Student: The target is a putative transcriptional regulator from Actinomycetes: MTDITPGVVQIPEGGAVREVLDRIGDKWSLMIIGTLRHGPMRFGEIQTTVAGISQRMLTLTLNRLVNDSLVTRTVFPEIPPRVEYDLTELGRTLLPLVMSLAEWAMAHHEEIIARRTSK

The starting design is a 91-residue minibinder: QEEKEEELEEFKEWWEEQAKEFAEYLKKYVKEEGIDVDDEENKKEFKKLFIMFLAENGQDYEEYAKKFGKEKVEKILDEFIEMLVERLRRR

Predicted starting complex, target first:
Amino acid sequence: MTDITPGVVQIPEGGAVREVLDRIGDKWSLMIIGTLRHGPMRFGEIQTTVAGISQRMLTLTLNRLVNDSLVTRTVFPEIPPRVEYDLTELGRTLLPLVMSLAEWAMAHHEEIIARRTSK
Amino acid sequence: QEEKEEELEEFKEWWEEQAKEFAEYLKKYVKEEGIDVDDEENKKEFKKLFIMFLAENGQDYEEYAKKFGKEKVEKILDEFIEMLVERLRRR
Repeated sequence: MTDITPGVVQIPEGGAVREVLDRIGDKWSLMIIGTLRHGPMRFGEIQTTVAGISQRMLTLTLNRLVNDSLVTRTVFPEIPPRVEYDLTELGRTLLPLVMSLAEWAMAHHEEIIARRTSK
Repeated sequence: QEEKEEELEEFKEWWEEQAKEFAEYLKKYVKEEGIDVDDEENKKEFKKLFIMFLAENGQDYEEYAKKFGKEKVEKILDEFIEMLVERLRRR
């Protein structure tokens, strides 16, 4: 859906950025993408690694990432079947951005907290 | 209430899609091994395997049983197993 305000429509790059951020700009999406940097993982492994994420939230987030072709879901026909999630080629292009954000956060986290709580 | 009812419908939709996917996988296995899908012991095994497949997709049977009641979840599961068996019969 492209419900764009006339003034904003004149800058298509801004609309595209908003649309992408609306889909993957949440903490869960970014944490899941970062978690998958080391290769494919099973649902339970992701849930354990992404502390605090509920089963429901992880399911919804993974489904969205798969629907957006940023994550692939593969079923291996074992008994019982095994399911793995991995970054797609497109999804992997986001890793440098996610890692840069993580580095910025680590570098400035204490300052941010101090400024918020020193008042 | 409303959130619990909505969550119940969400998990039923997810289980339905996963049941369809599991049926396609199981169809190959049943055919290759010559398994009688109407045998009650085989149906119990399909149920166990489906529960394990649900867990692989993040659908923890025990969590849903706690949240919505074991008896209700068992009925839903049994309905999906009957749908599975019917799909296996058709080809």

How does it sit?

Tutor: Structures and effects on binding alike are computed here, not measured. The binder's first helix runs from the target's helical Arg56, Thr59 and Leu60, past strand residue Arg73, to a proline-rich loop spanning Pro77 to Pro81. Its second helix meets that loop and target Arg42, Arg73 and Val83, while the following binder loop reaches target Gln55 and Thr59.

Student: Binder Gln59 and Tyr64 hydrogen-bond to target Thr59 and Gln55, respectively. Does histidine in place of Gln59, with isoleucine in place of Tyr64, disrupt association?

Tutor: Yes, predicted association is badly disrupted, with no reliable pose. Losing those bonds may be responsible. The starting design remains our baseline, which only an improvement replaces.

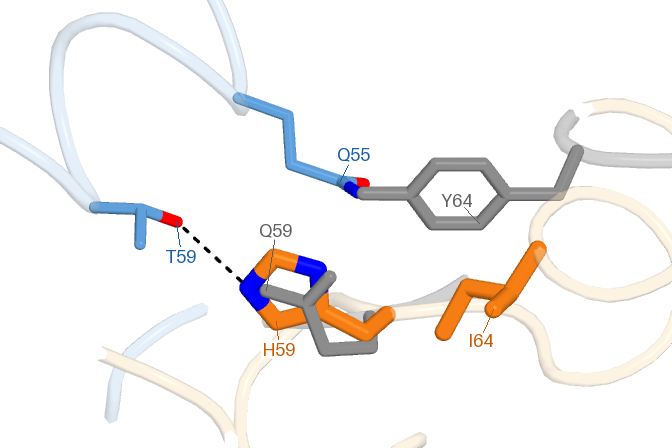
Histidine 59 and isoleucine 64 near target Gln55 and Thr59, with old side chains gray, new ones orange and target residues blue. The close-ups each come from a single predicted structure, whose polar contacts are dashed; only those that persist from model to model count as bonds in the text.

Student: Binder Glu21 and Glu56 form salt bridges with target Arg73 and Arg42, and Asp60's backbone bonds to target Gln55. True or false: leucine, lysine and glutamate in their respective places weaken binding.

Tutor: True, predicted binding is far weaker, and the placement is uncertain. Removing both bridges and putting lysine near arginine plausibly hurts.

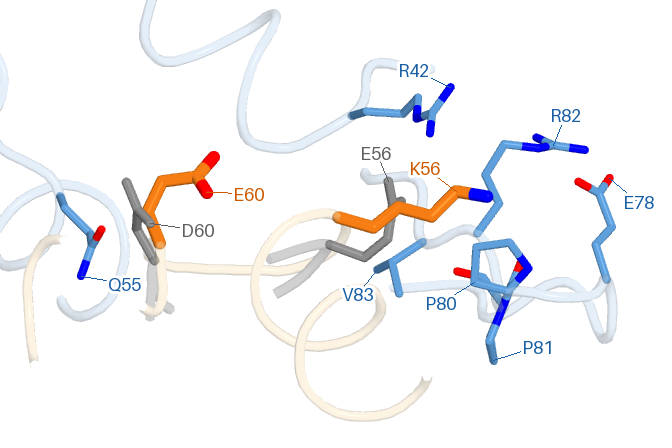
Lysine 56 and glutamate 60, laid onto the baseline's pose, near target Arg42 and Gln55.

Student: Binder Phe53 rests against target Pro81. Is tyrosine in its place an improvement?

Tutor: Yes, a large predicted improvement, and the new baseline. The ring keeps target Pro81 and adds Val83, while the hydroxyl probably helps by hydrogen-bonding to Arg73.

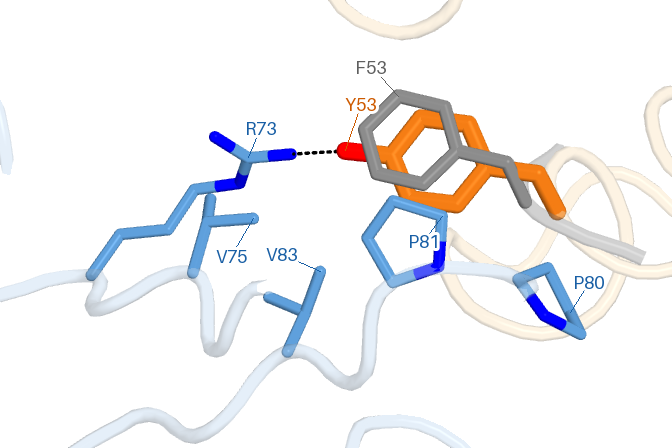
Tyrosine in place of Phe53, near target Arg73, Pro81 and Val83.

Student: Binder Trp14 covers target Thr59 and Leu60. Would one anticipate weaker binding with glutamate in its place?

Tutor: Yes, much weaker binding is expected. Glutamate only grazes target Thr59 and Asn63, presumably leaving nonpolar surface exposed. Binder Tyr53 also loses its hydrogen bond.

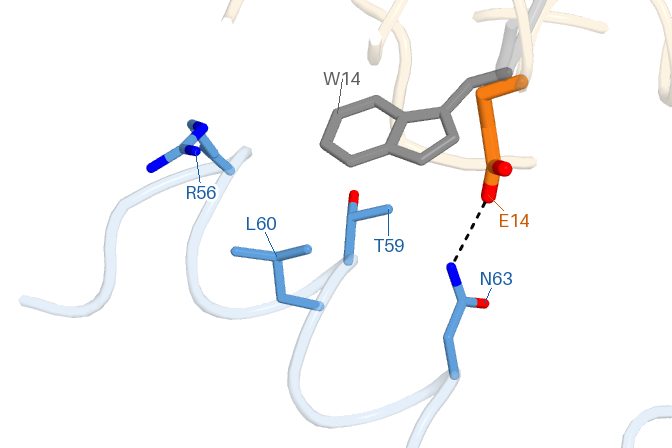
Glutamate in place of Trp14, near target Thr59, Leu60 and Asn63.

Student: In the baseline, binder Glu7 touches target Arg56, and Tyr25 touches target Val75, Pro77 and Pro81. Does glutamine in place of Glu7, with isoleucine in place of Tyr25, impair binding?

Tutor: No, modelled binding improves, and both carry forward. Glutamine keeps Arg56, isoleucine keeps both prolines, and binder Leu49 gains target Pro80. A compact hydrophobe may suit this loop, though either change could be responsible.

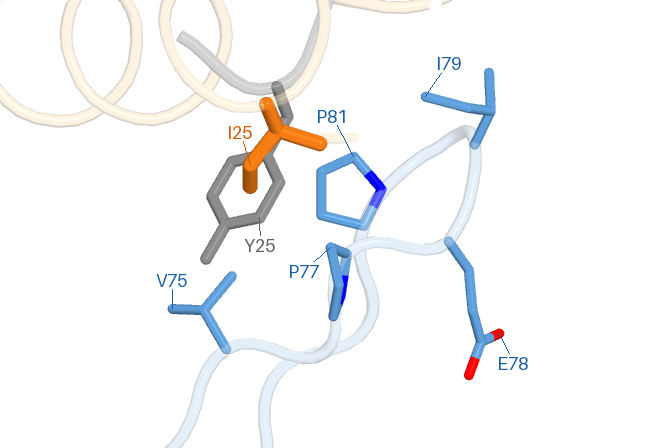
Isoleucine in place of Tyr25, near target Pro77 and Pro81.

Student: Binder Leu8 has no lasting target contact. Does phenylalanine in its place disrupt association?

Tutor: No, predicted association is essentially unaffected, so the baseline stays. Binder Tyr64 gains a bond to target Gln55, but phenylalanine, like leucine, seems to lie outside the interface.

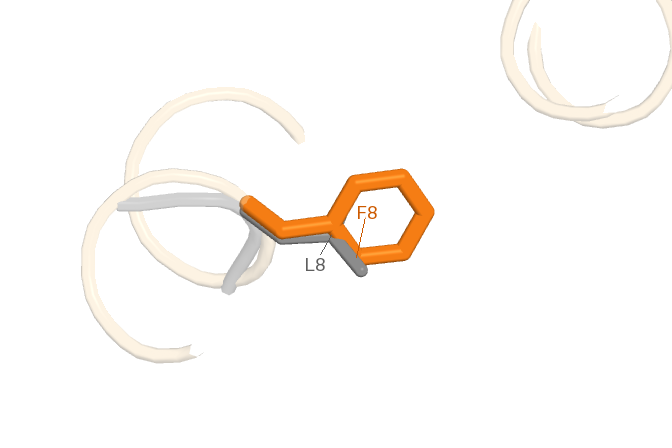
Phenylalanine in place of Leu8, with no target residue nearby.

Student: True or false: tyrosine in place of Trp14, which covers target Thr59 and Leu60, loosens binding.

Tutor: True, it is predicted to bind less tightly. Tyrosine keeps both contacts and hydrogen-bonds to target Asn63, so the contacts don't explain the loss.

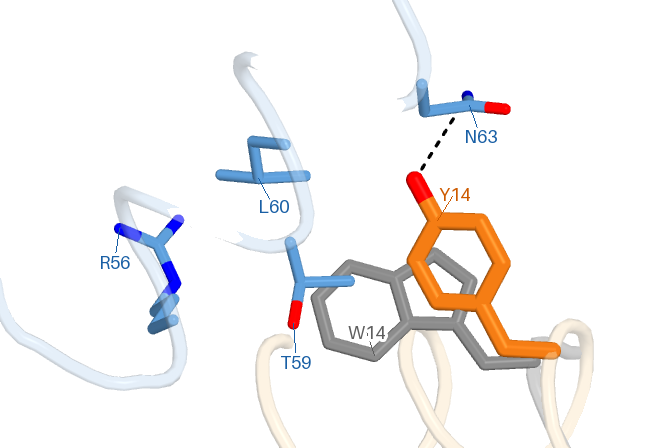
Tyrosine in place of Trp14, near target Thr59, Leu60 and Asn63.

Student: Binder Ile25 touches target Pro77 and Pro81, and Leu49 touches target Ile79 and Pro80. Is leucine in place of Ile25, with tyrosine in place of Leu49, an improvement?

Tutor: No, it's a large predicted step backward. Leucine trades target Pro77 for Val75, while tyrosine keeps the same partners. Either shape may fit the loop less well.

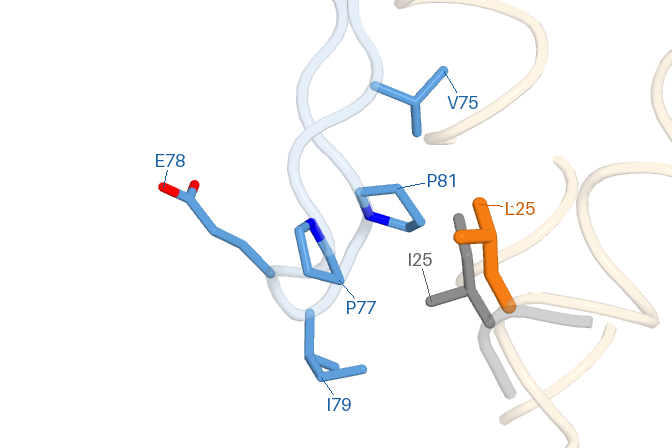
Leucine in place of Ile25, near target Val75, Pro77 and Pro81.

Student: Binder Glu56 engages target Arg42, Arg82 and Val83, Asn57 bonds to target Arg73, and Arg87 has no stable contact. Would one anticipate weaker binding with aspartate, serine and glutamate in their respective places?

Tutor: Yes, far weaker binding is expected. Aspartate and serine keep the polar bonds, but aspartate, perhaps too short, stops packing against target Arg82 and Val83. Binder Tyr53 and Gln59 lose hydrogen bonds, though Gln18 and Gly58 gain some.

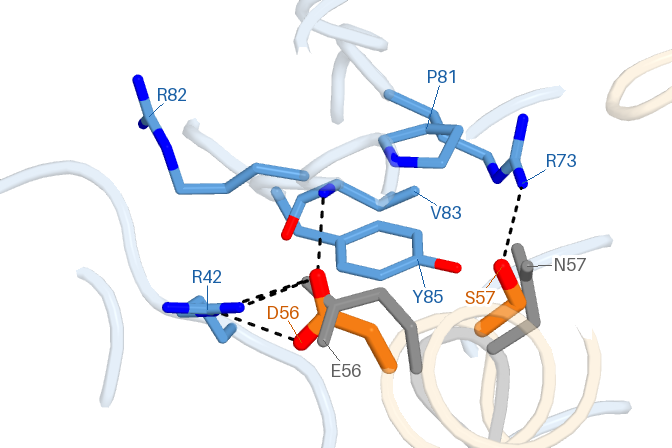
Aspartate 56 and serine 57 near target Arg42, Arg73 and Val83.

Student: Binder Asp60's backbone bonds to target Gln55, which binder Glu63 brushes. Does glutamine in place of Asp60, with lysine in place of Glu63, impair binding?

Tutor: Yes, predicted binding is severely impaired, with no dependable pose. Losing negative charge may be costly against this arginine-rich site.

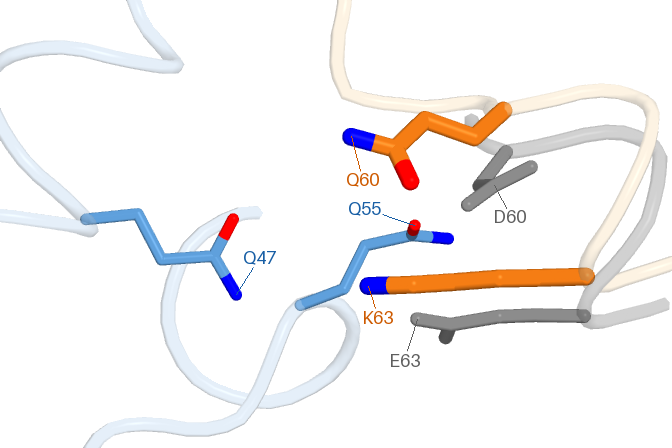
Glutamine 60 and lysine 63 near target Gln47 and Gln55.

Student: Binder Phe22 touches target Pro81, while Glu32 and Ile35 lack steady contacts. Do leucine in place of Phe22, lysine in place of Glu32 and leucine in place of Ile35 disrupt association?

Tutor: No, predicted association is promoted, making this the baseline. Leu22 still touches Pro81 and the others remain unengaged, so the contacts offer no explanation.

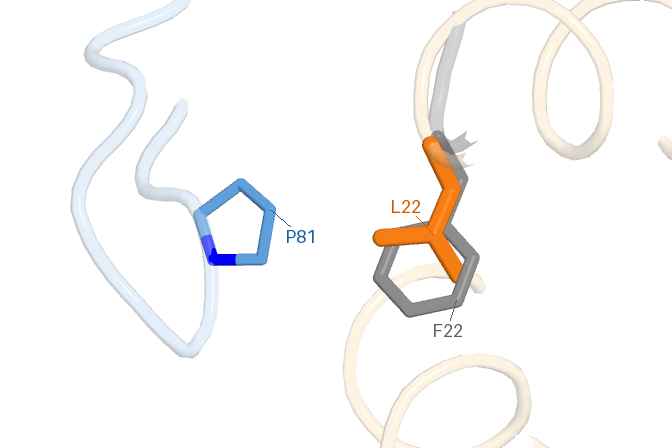
Leucine in place of Phe22, near target Pro81.

Student: Binder Leu49 lies against target Ile79 and Pro80, and Asn57 bonds to target Arg73. True or false: alanine in place of Leu49, with aspartate in place of Asn57, weakens binding.

Tutor: True, computed binding is much weaker. Aspartate forms a salt bridge with target Arg73 and bonds to Tyr85, but alanine scarcely reaches the loop. Lost packing may outweigh the polar gains.

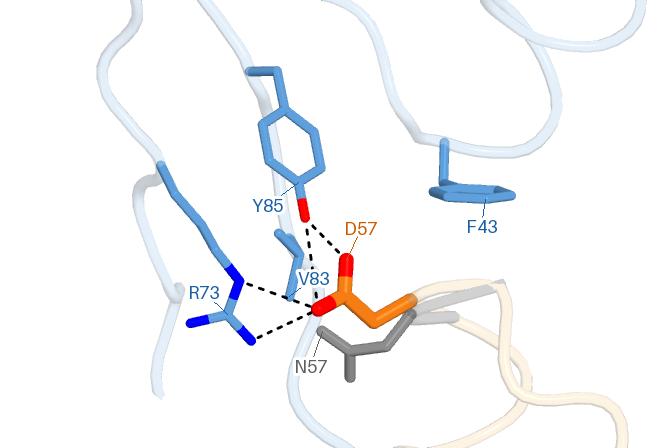
Aspartate in place of Asn57, near target Arg73 and Tyr85.

Student: Is lysine in place of Trp14, the ring over target Thr59 and Leu60, an improvement?

Tutor: No, it's a predicted step backward. Lysine merely skims Thr59, and binder Gln7 and Gln59 lose contacts. A flexible, charged chain probably can't replace a broad ring.

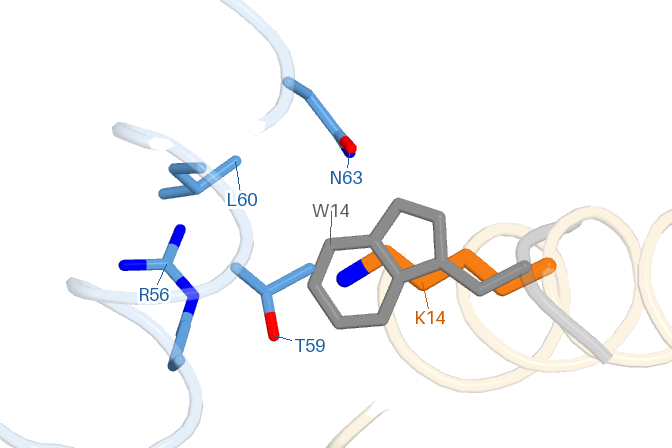
Lysine in place of Trp14, near target Thr59 and Leu60.

Student: Would one anticipate weaker binding with glycine in place of Ile25, which meets target Pro77 and Pro81?

Tutor: Yes, weaker binding is expected. Glycine holds neither proline, binder Leu22 and Leu49 lose loop contacts, and Tyr53 loses its hydrogen bond while gaining target Pro80. Isoleucine may help seat its neighbors, and glycine can also destabilize helices.

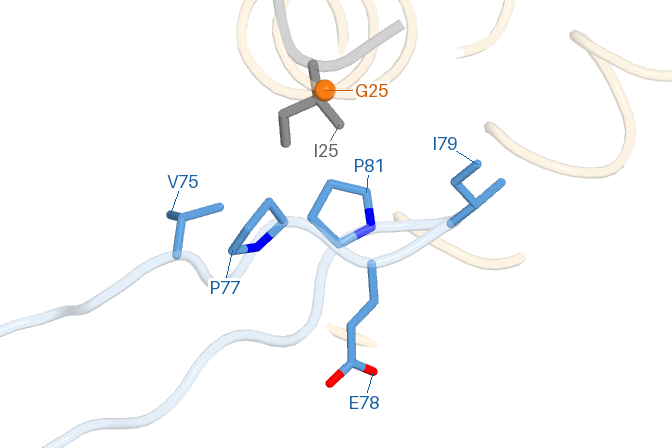
Glycine in place of Ile25, near target Pro77 and Pro81.

Student: Binder Lys4 has no regular target partner, while Trp14 has Thr59 and Leu60. Does leucine in place of Lys4, with phenylalanine in place of Trp14, impair binding?

Tutor: Yes, modelled binding is impaired. Leucine stays unengaged, phenylalanine keeps only target Thr59, and binder Gln7 loses target Arg56. The smaller ring is the likelier cause, though it isn't tested alone.

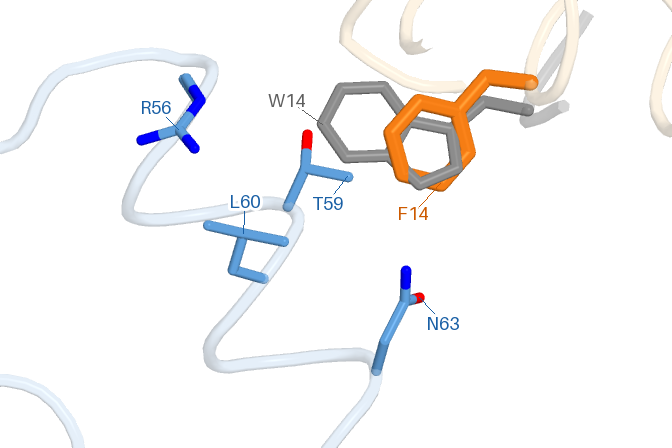
Phenylalanine in place of Trp14, near target Thr59 and Leu60.

Student: Binder Ile25 meets target Pro77 and Pro81, Tyr29 meets target Ile79, and Tyr64 grazes target Gln55. Do leucine, lysine and leucine in their respective places disrupt association?

Tutor: Yes, predicted association weakens. Leu25 keeps both prolines and adds target Val75, Lys29 keeps Ile79, and Leu64 loses a faint contact. These contacts reveal no clear cause.

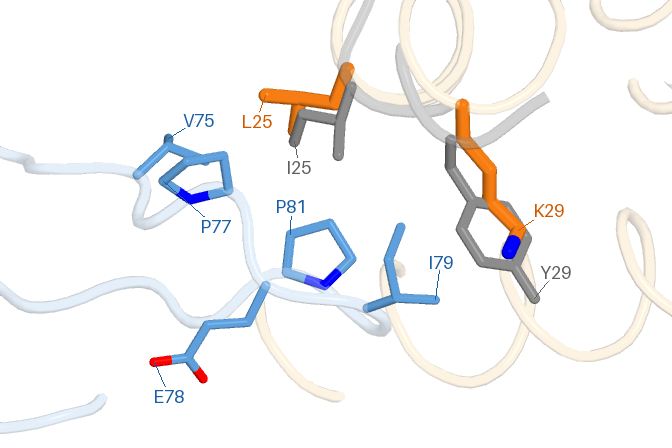
Leucine 25 and lysine 29 near target Val75, Pro77, Ile79 and Pro81.

Student: Binder Glu10 forms a salt bridge with target Arg56. True or false: serine in its place loosens binding.

Tutor: True, predicted binding is looser. Serine makes no lasting contact, and binder Gln7, Trp14 and Gln59 all shed contacts, suggesting the bridge steadies this region.

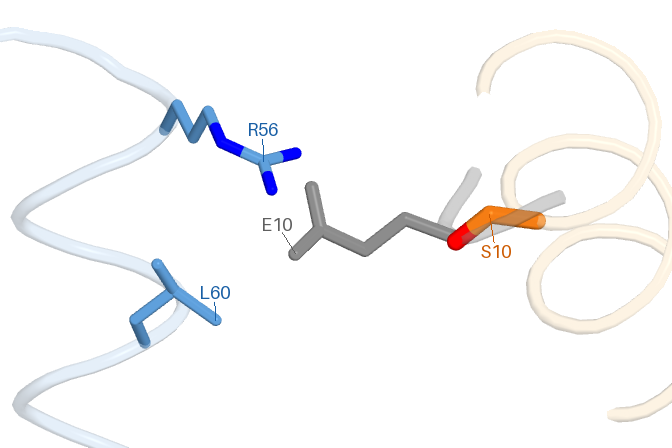
Serine in place of Glu10, near target Arg56 and Leu60.

Student: Binder Glu21 and Tyr53 both engage target Arg73, and Tyr53 also covers target Pro81 and Val83. Is proline in place of Glu21, with glutamine in place of Tyr53, an improvement?

Tutor: No, it's a large predicted setback, with no trustworthy pose. Proline removes a charge and may distort the helix, while glutamine lacks the ring for packing.

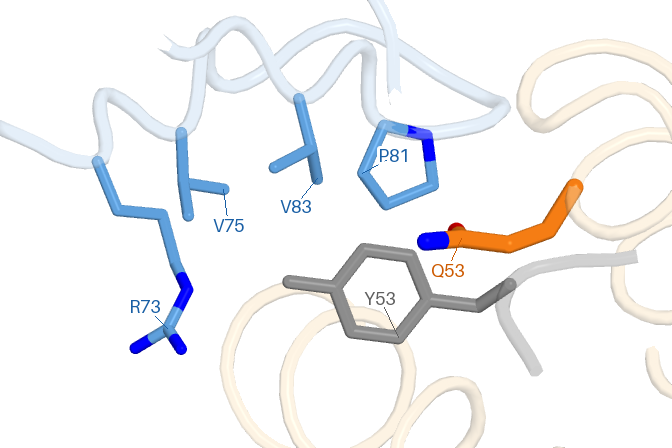
Glutamine in place of Tyr53, near target Arg73, Pro81 and Val83.

Student: Binder Asn57 hydrogen-bonds to target Arg73. Does tyrosine in its place impair binding?

Tutor: Yes, predicted binding is greatly impaired, and no convincing arrangement emerges. The ring is probably too bulky here.

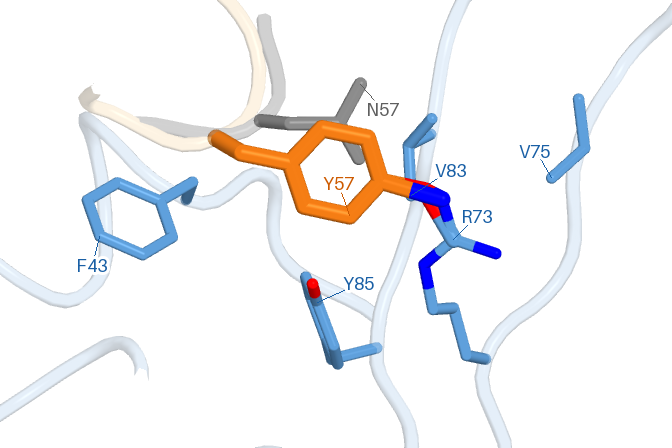
Tyrosine in place of Asn57, near target Phe43, Arg73 and Tyr85.

Student: Which design is best overall?

Tutor: The one carrying Gln7, Leu22, Ile25, Lys32, Leu35 and Tyr53, predicted to bind far better than the start: QEEKEEQLEEFKEWWEEQAKELAEILKKYVKKEGLDVDDEENKKEFKKLFIMYLAENGQDYEEYAKKFGKEKVEKILDEFIEMLVERLRRR

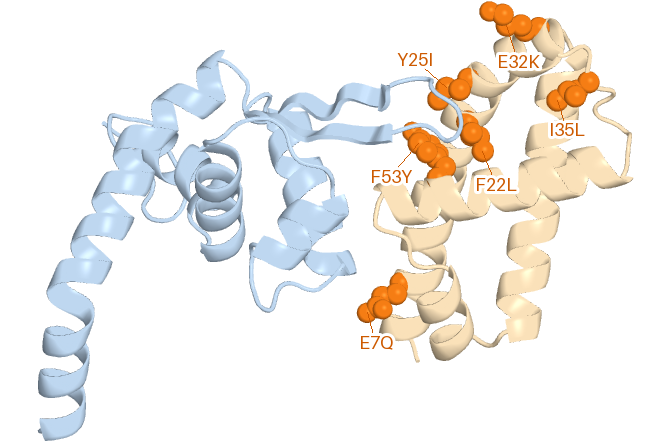
The final complex, with the target pale blue, the binder pale orange and side chains that differ from the start as orange spheres.

Student: What does this target want from a binder?

Tutor: The predictions favor nonpolar packing at both ends of the site. Binder Trp14 covers target Thr59 and Leu60, while Leu22, Ile25, Tyr29, Leu49 and Met52 surround the target's proline-rich loop. Between them, binder Tyr53 combines packing with a hydrogen bond, the only gain traced to a single change.

They also favor partners for the target's arginines: binder Glu10 for Arg56, Glu56 for Arg42, and Glu21 and the small, polar Asn57 for Arg73. In the binder's loop, Gln59 and the Asp60 backbone bond to target Thr59 and Gln55.

They disfavor smaller or charged residues at binder position 14, glycine at 25 and a bulky ring at 57. Combined changes also warn against stripping acidic residues from the interface or trading nonpolar packing for extra polar bonds.